# Side-chain replacements in a minibinder against a Shewanella DUF3630 family protein

The target is a DUF3630 family protein from Shewanella.

Target sequence: MNHDENRHIQWPAILIQEEQAELVYLASEQEWRLEEQNHIEEMSRLLDASGVTYNLSLAQRAQLKPDTRLSWQVSDEPLCLPQVLALVRVHASVSGHCCTAKLGAETMEQVFEIMKYIEEN

Starting binder sequence: QTIEQSARSQLEMRSLPGFIQLMKDVVKELAAKGIPTGSEEAMALVLQRVAENGFTEELKAAGIKDKSVMFFFGRAARKHRRQ

Predicted starting complex, target first:
């Protein structure tokens, strides 16, 4: 049985939950494993460091056995940079950062630099 | 809950006097006891401390649910883990 269906994910990654304004910055797979223990919305998405978007796998029920973990599958509907920036601006605002309407990025790498800054400050 | 409602809840909790500090204090308590922050025991302790410190009525009046409180708590837990 393949227990590591998430091995393609390039860390850090951003967890995006449809009902939450705050994004979750995950610096490593270890941080995801800790975050995985919390309630994770069925419609959650993950954006990895290479800009690939994932959805939670439909095989969630197959992970009811001991040592079963949530798995991510590449999304058919990837998030584009403008969509990601809109999410990041909301996240920055609810995280107590000002001037969020002026946040900009030309690449996904710059998005992750912004997210790291918000996380550290 | 919508993104807008979530944003309102998070901003409201951030504005409550002493609430951020309570979350930090609970994280330290859990760490001292060796309780994982994602556990059911951690959730029970967070909600117990919220009630003991008099936040329950303000959260209820603002329509803020336990799920949102736990998400807010998660930020404090992640920051502590990274120190």
């Amino acid at each position: 049985m393949n227990h590591d269906e998430n091995r393609h994910i390039q860390w850090p990654a951003i967890l995006i939950q449809e009902e939450q304004a705050e994004l979750v910055y995950l610096a490593s797979e270890q941080e995801w494993r800790l975050e995985e223990q919390n309630h994770i919305e069925e419609m959650s998405r993950l954006l990895d460091a290479s800009g690939v978007t994932y959805n939670l796998s439909l095989a969630q029920r197959a992970q009811l056995k001991p040592d079963t973990r949530l798995s991510w599958q590449v999304s058919d509907e990837p998030l584009c940079l403008p969509q990601v920036l809109a999410l990041v601006r909301v996240h920055a605002s609810v995280s107590g950062h000002c001037c969020t309407a002026k946040l900009g990025a030309e690449t996904m790498e710059q998005v992750f630099e912004i997210m790291k800054y918000i996380e550290e400050n | 809950q919508t993104i807008e409602q979530s944003a309102r809840s998070q901003l409201e909790m951030r504005s409550l006097p002493g609430f951020i500090q309570l979350m930090k204090d609970v994280v330290k308590e859990l760490a001292a006891k060796g309780i994982p922050t994602g556990s059911e025991e951690a959730m029970a302790l967070v909600l117990q401390r919220v009630a003991e410190n008099g936040f329950t009525e303000e959260l209820k009046a603002a329509g803020i649910k336990d799920k949102s409180v736990m998400f807010f708590f998660g930020r404090a837990a992640r920051k502590h883990r990274r120190q």

All structures and effects on binding described here are computed, not measured.

## G38->L + R82->N

Replacing the binder's loop residue G38 with leucine and R82, in helix 5, with asparagine is expected to hurt. G38 only grazes the target, whereas R82 hydrogen-bonds to the backbone of target Y25 and forms salt bridges with target E31 and E119. Short, neutral asparagine probably cannot serve this acidic patch, but the variant cannot be placed reliably on the target, and neither replacement is tested alone. The starting design remains the baseline.

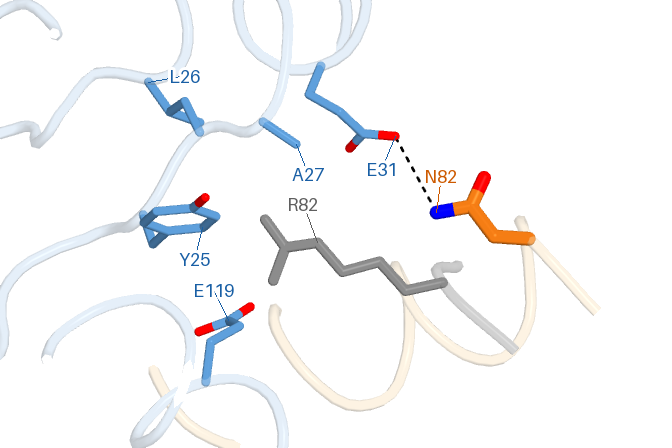
R82->N near target Y25, E31 and E119, with the old side chain gray, the new one orange and target residues blue. Only one of the repeated predictions is pictured each time, with dashes for its possible hydrogen bonds; some don't hold up in repeat predictions, and the text doesn't count them.

## R81->H

Histidine in place of R81, in helix 5, leaves predicted binding about the same. Both side chains rest against target L34, a nonpolar contact that appears not to need arginine's charge. The baseline keeps R81.

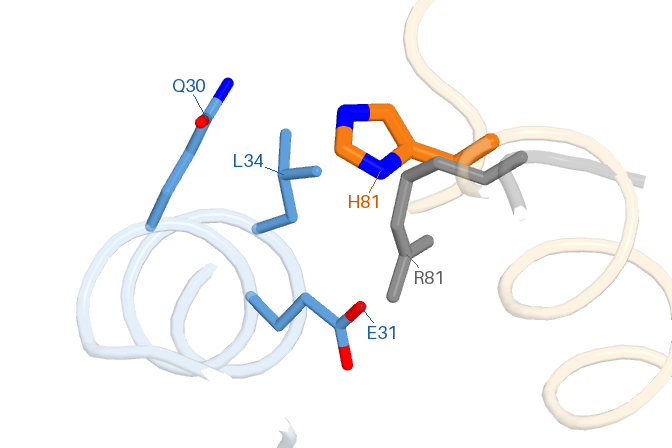
R81->H beside target Q30, E31 and L34.

## G38->Q + R81->M

Little change is expected from glutamine at loop position 38 together with methionine at 81. Methionine preserves the contact with target L34, and glutamine reaches the same leucine, while binder K67 loses its salt bridge to target E19. These shifts may offset one another or may each matter little. Neither replacement is kept.

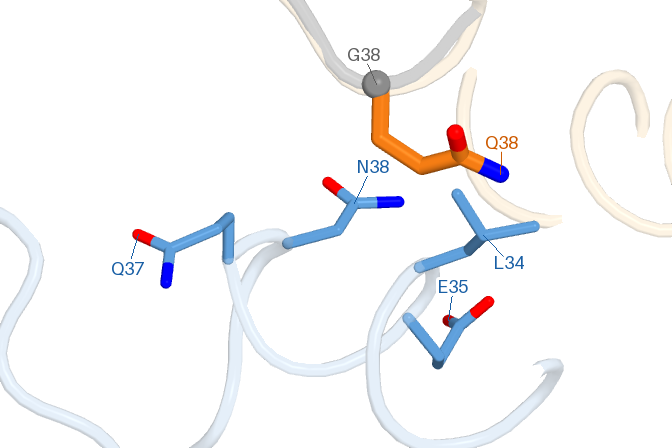
G38->Q with target L34, Q37 and N38.

## I3->F + T37->P

Phenylalanine at position 3 in helix 1, paired with proline at loop position 37, is expected to help. I3 lies against target E19, Q20 and A21; F3 gives up E19 but extends to the hydrophobic V90. T37 only brushes target N38, and P37 makes no lasting contact.

The ring's reach onto nonpolar surface is a plausible cause, although proline could contribute by stiffening the loop. Both replacements enter the baseline.

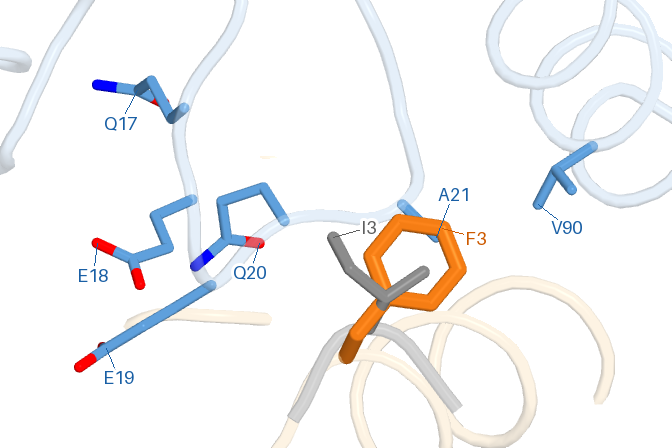
I3->F among target E19, Q20, A21 and V90.

## R75->S

Shortening R75 in helix 5 to serine makes no appreciable difference to predicted binding. Arginine hydrogen-bonds to target S95 and the backbone of target I118, while serine scarcely reaches target E22. Those bonds may be worth little more than the bonds to water they displace. R75 stays in the baseline.

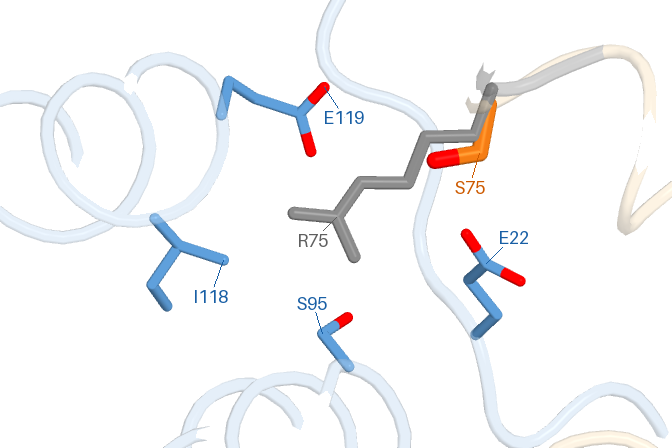
R75->S near target E22, S95 and I118.

## K67->Y

A tyrosine at position 67 of helix 5 is expected to hurt. K67 forms salt bridges with target E19 and E42, but Y67 makes only glancing contact with target Q20, and binder F71 loses its contact with target Q17. A flexible cation seems better suited to these carboxylates than a neutral ring, and the baseline retains lysine.

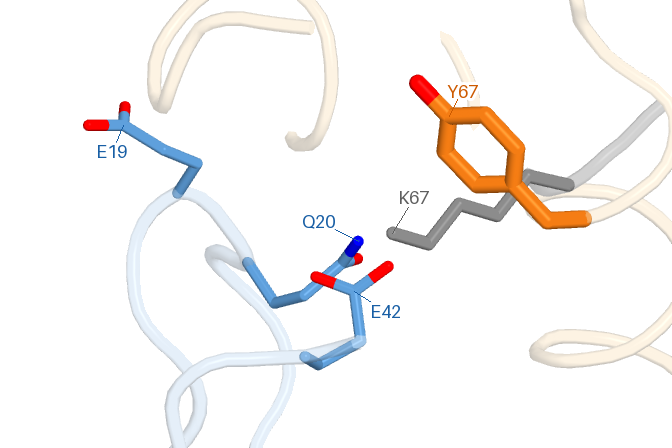
K67->Y with target E19, Q20 and E42.

## R81->N + R82->Y

Changing both arginines at the end of helix 5, R81 to asparagine and R82 to tyrosine, is expected to hurt badly. In this baseline R81 pairs with target E31 and E35, while R82 holds target E31, E119 and the Y25 backbone. No dependable bound arrangement emerges for the variant. Removing positive charge opposite these glutamates is a likely cause, though each replacement's share is unknown. Both are discarded.

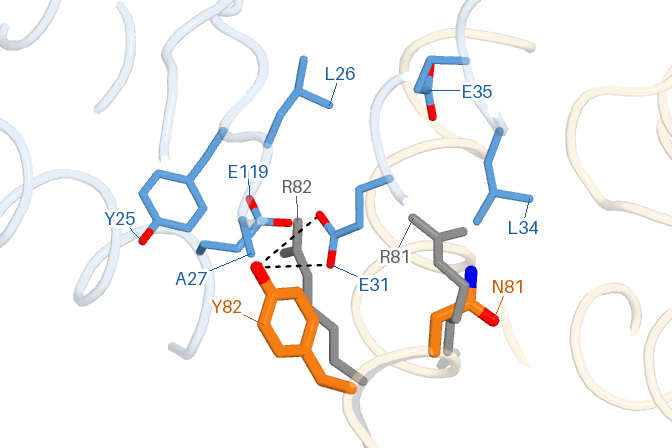
R81->N + R82->Y facing target Y25, E31, L34, E35 and E119.

## R14->F

In helix 1, exchanging R14 for phenylalanine is expected to hurt. Arginine lies along target S95 and G96 and hydrogen-bonds to the S95 backbone. Phenylalanine still touches target V94 and S95 but has no side-chain donor, which suggests that packing alone is a poor substitute at the end of this target helix. R14 is retained.

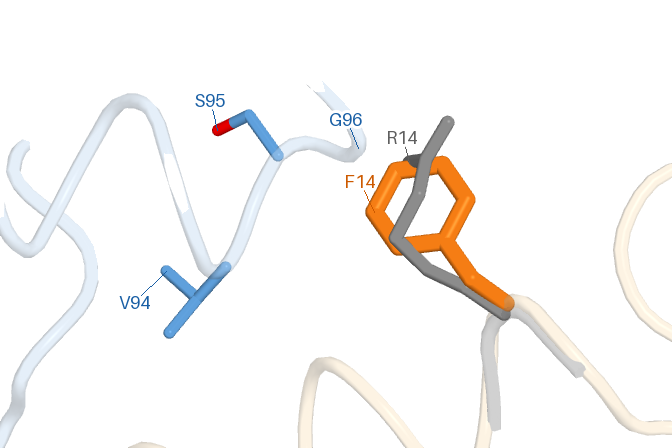
R14->F against target V94, S95 and G96.

## F71->R

Arginine in place of F71, in helix 5, is expected to help. The phenyl ring sits against target Q17 and Q20 without satisfying their polar groups. Arginine keeps the packing against Q20, adds a hydrogen bond to it and forms a salt bridge with target E41. This polar complementarity probably accounts for the gain, and the variant becomes the baseline.

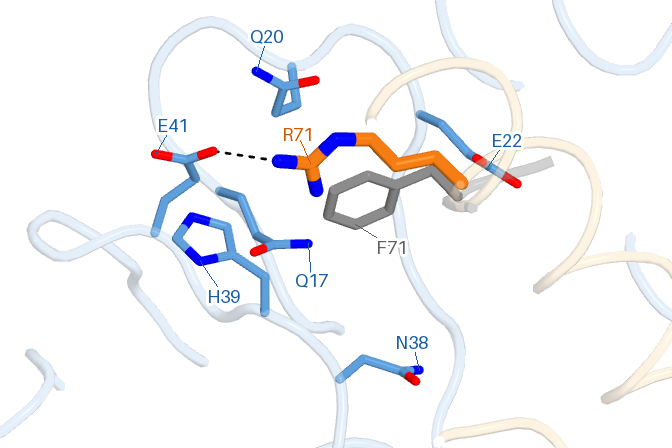
F71->R among target Q17, Q20 and E41.

## R71->Y

Turning the new R71 into tyrosine is expected to hurt. The ring stays against target Q20, but the hydrogen bond to that residue and the salt bridge to target E41 both disappear. As modelled here, tyrosine offers only packing, much as phenylalanine does, which may explain the loss. The baseline keeps R71.

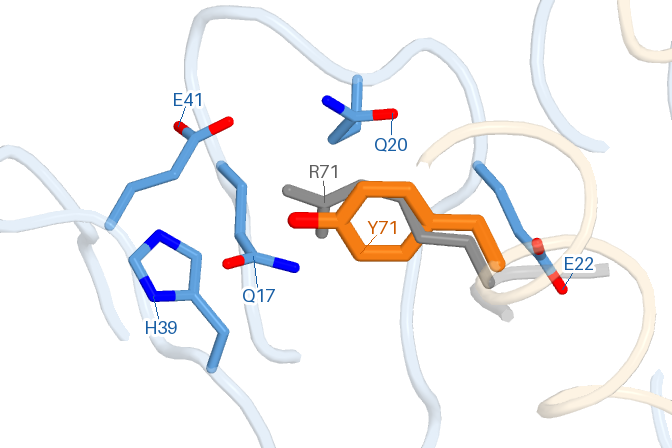
R71->Y near target Q20, H39 and E41.

## G74->F

Placing phenylalanine at G74 in helix 5 is expected to help. Glycine has no persistent contact, whereas the ring reaches target N38. Nearby, binder R75 trades its bond to the backbone of target I118 for a salt bridge with target E22. Filling unused space is a reasonable explanation, and replacing glycine may also steady the helix. F74 is carried forward.

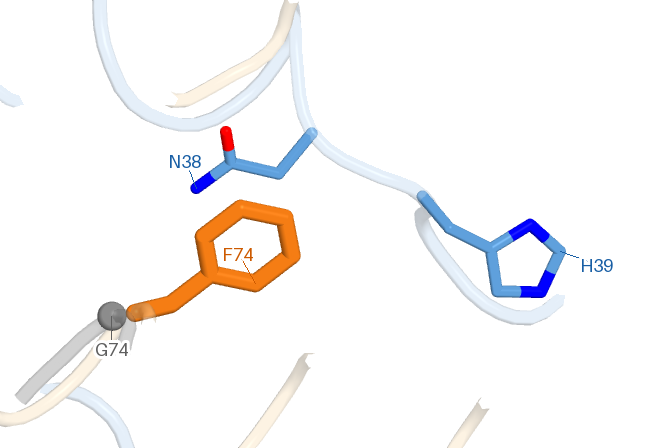
G74->F beside target N38 and H39.

## G38->T + R78->Y

Threonine at loop position 38 combined with tyrosine at 78 in helix 5 is expected to hurt severely. G38 merely skims the target, but R78 forms salt bridges with target E22 and E35 and leans on target V24. The variant's placement is too uncertain to assign new contacts. Loss of the cation between those glutamates is the likelier cause, although threonine cannot be excluded. The baseline stands.

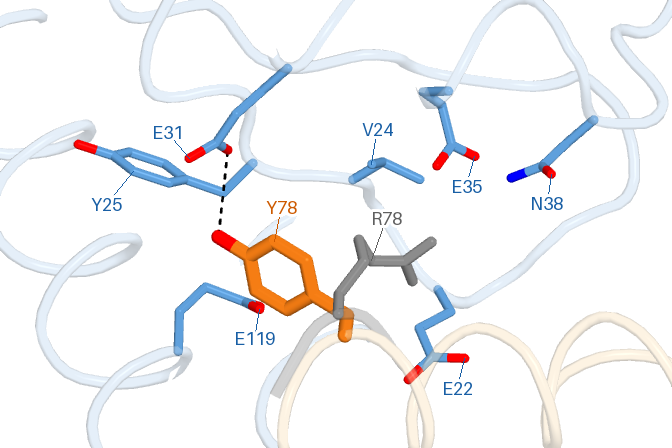
R78->Y with target E22, V24 and E35.

## R14->N + G38->S

The variant with asparagine at 14 in helix 1 and serine at loop position 38 is expected to hurt. Both new side chains find the target backbone, N14 hydrogen-bonding at V94 and S38 at L34. However, R14's packing on target S95 and G96 is gone, binder R71 loses its salt bridge to target E41, and binder R75 loses its polar links to target S95 and E119. The new bonds apparently do not compensate, and neither replacement is adopted.

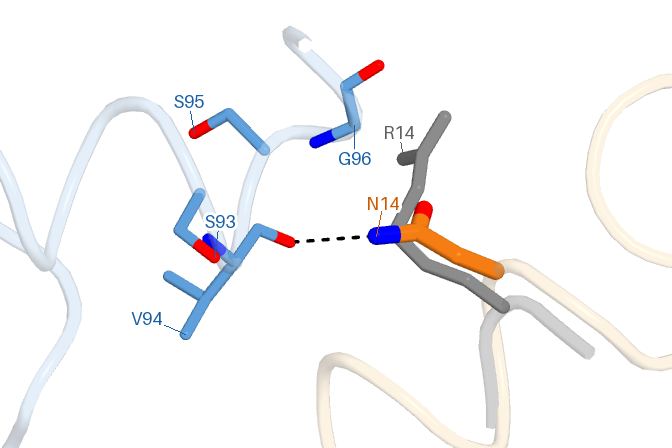
R14->N near target V94, S95 and G96.

## R75->S

With R71 and F74 now present, serine at 75 is again expected to be roughly neutral. It exchanges arginine's salt bridges to target E22 and E119, and its hydrogen bond to target S95, for a hydrogen bond to E22. The contacts alone do not explain why this costs so little. The baseline is unchanged.

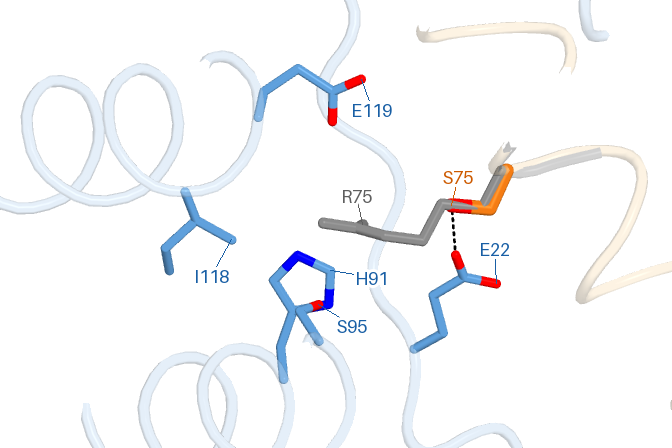
R75->S among target E22, S95 and E119.

## V26->T + R71->Y

Threonine at 26 in helix 2, together with tyrosine at 71, is expected to help. Neither V26 nor T26 has a stable contact with the target. Y71 gives up arginine's salt bridge and its bond to target Q20, but now lies against target Q20, H39 and E41 and hydrogen-bonds to E41. The backbone of binder G38 also gains a hydrogen bond to target N38.

Unlike the earlier tyrosine, this one engages E41, which may explain the opposite outcome. The difference could stem from T26, from F74 about a helical turn away, or from both. The two replacements join the baseline.

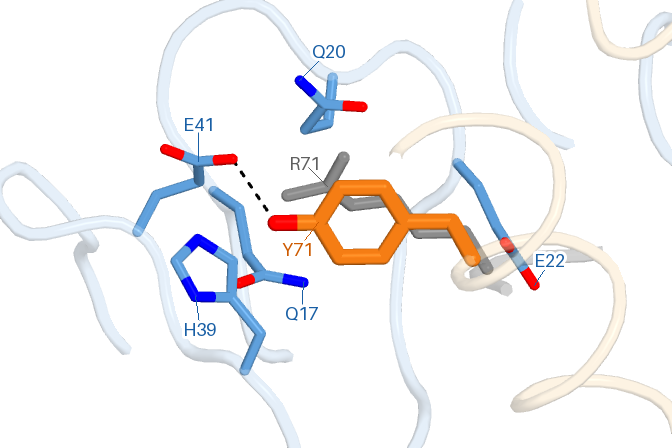
R71->Y with target Q20, H39 and E41.

## R75->K

Lysine at position 75 is expected neither to help nor to hurt appreciably. It preserves the packing and salt bridge with target E22 while letting go of target S95, consistent with the tolerance of serine here. The baseline retains arginine.

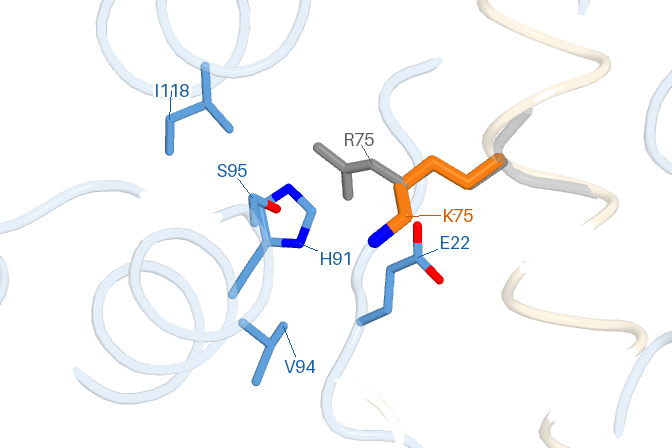
R75->K beside target E22 and S95.

## I3->F + V26->T + T37->P + F71->Y + G74->F

The best design overall carries these replacements relative to the start. It is predicted to bind far better, and its interface is modelled with confidence.

Final binder sequence: QTFEQSARSQLEMRSLPGFIQLMKDTVKELAAKGIPPGSEEAMALVLQRVAENGFTEELKAAGIKDKSVMYFFFRAARKHRRQ

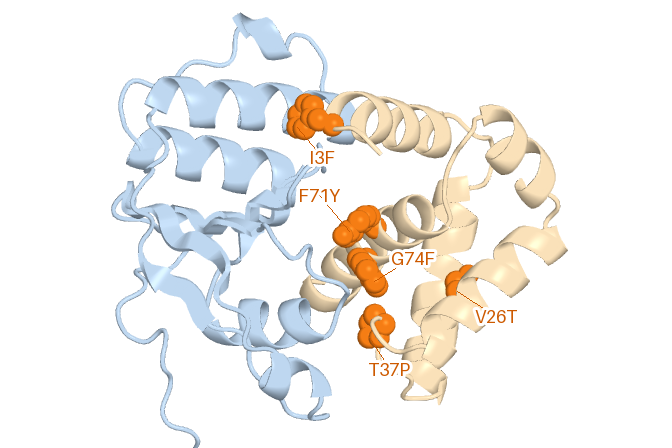
The final complex, with the target pale blue, the binder pale orange and side chains that differ from the start as orange spheres.

## What the target wants from a binder

The predictions favor long, positively charged side chains along helix 5, facing the target's glutamates. In the final design, binder R78 pairs with target E22 and E35, R82 with target E31 and E119, and K67 with target E41. Every variant that removes one of these charges is expected to hurt, although only K67 is tested alone. In helix 1, arginine at 14 is preferred to phenylalanine, apparently because it both packs and hydrogen-bonds around target S95; the variant containing the shorter asparagine also falls behind.

Aromatic rings are favored where they reach additional surface: F74 against target N38 and, with credit possibly shared by P37, F3 against target A21, L87 and V90. Binder position 71 seems to need a side chain that packs on target Q20 while making a polar contact with target E41. Arginine does so, and tyrosine does in the design containing T26 and F74.

Binder position 75 tolerates serine or lysine, and position 81 accepts histidine or methionine, at least in the starting design. The main thing the predictions discourage is trading an anchoring cation for a neutral side chain, whether short or aromatic, that leaves its polar partners unengaged.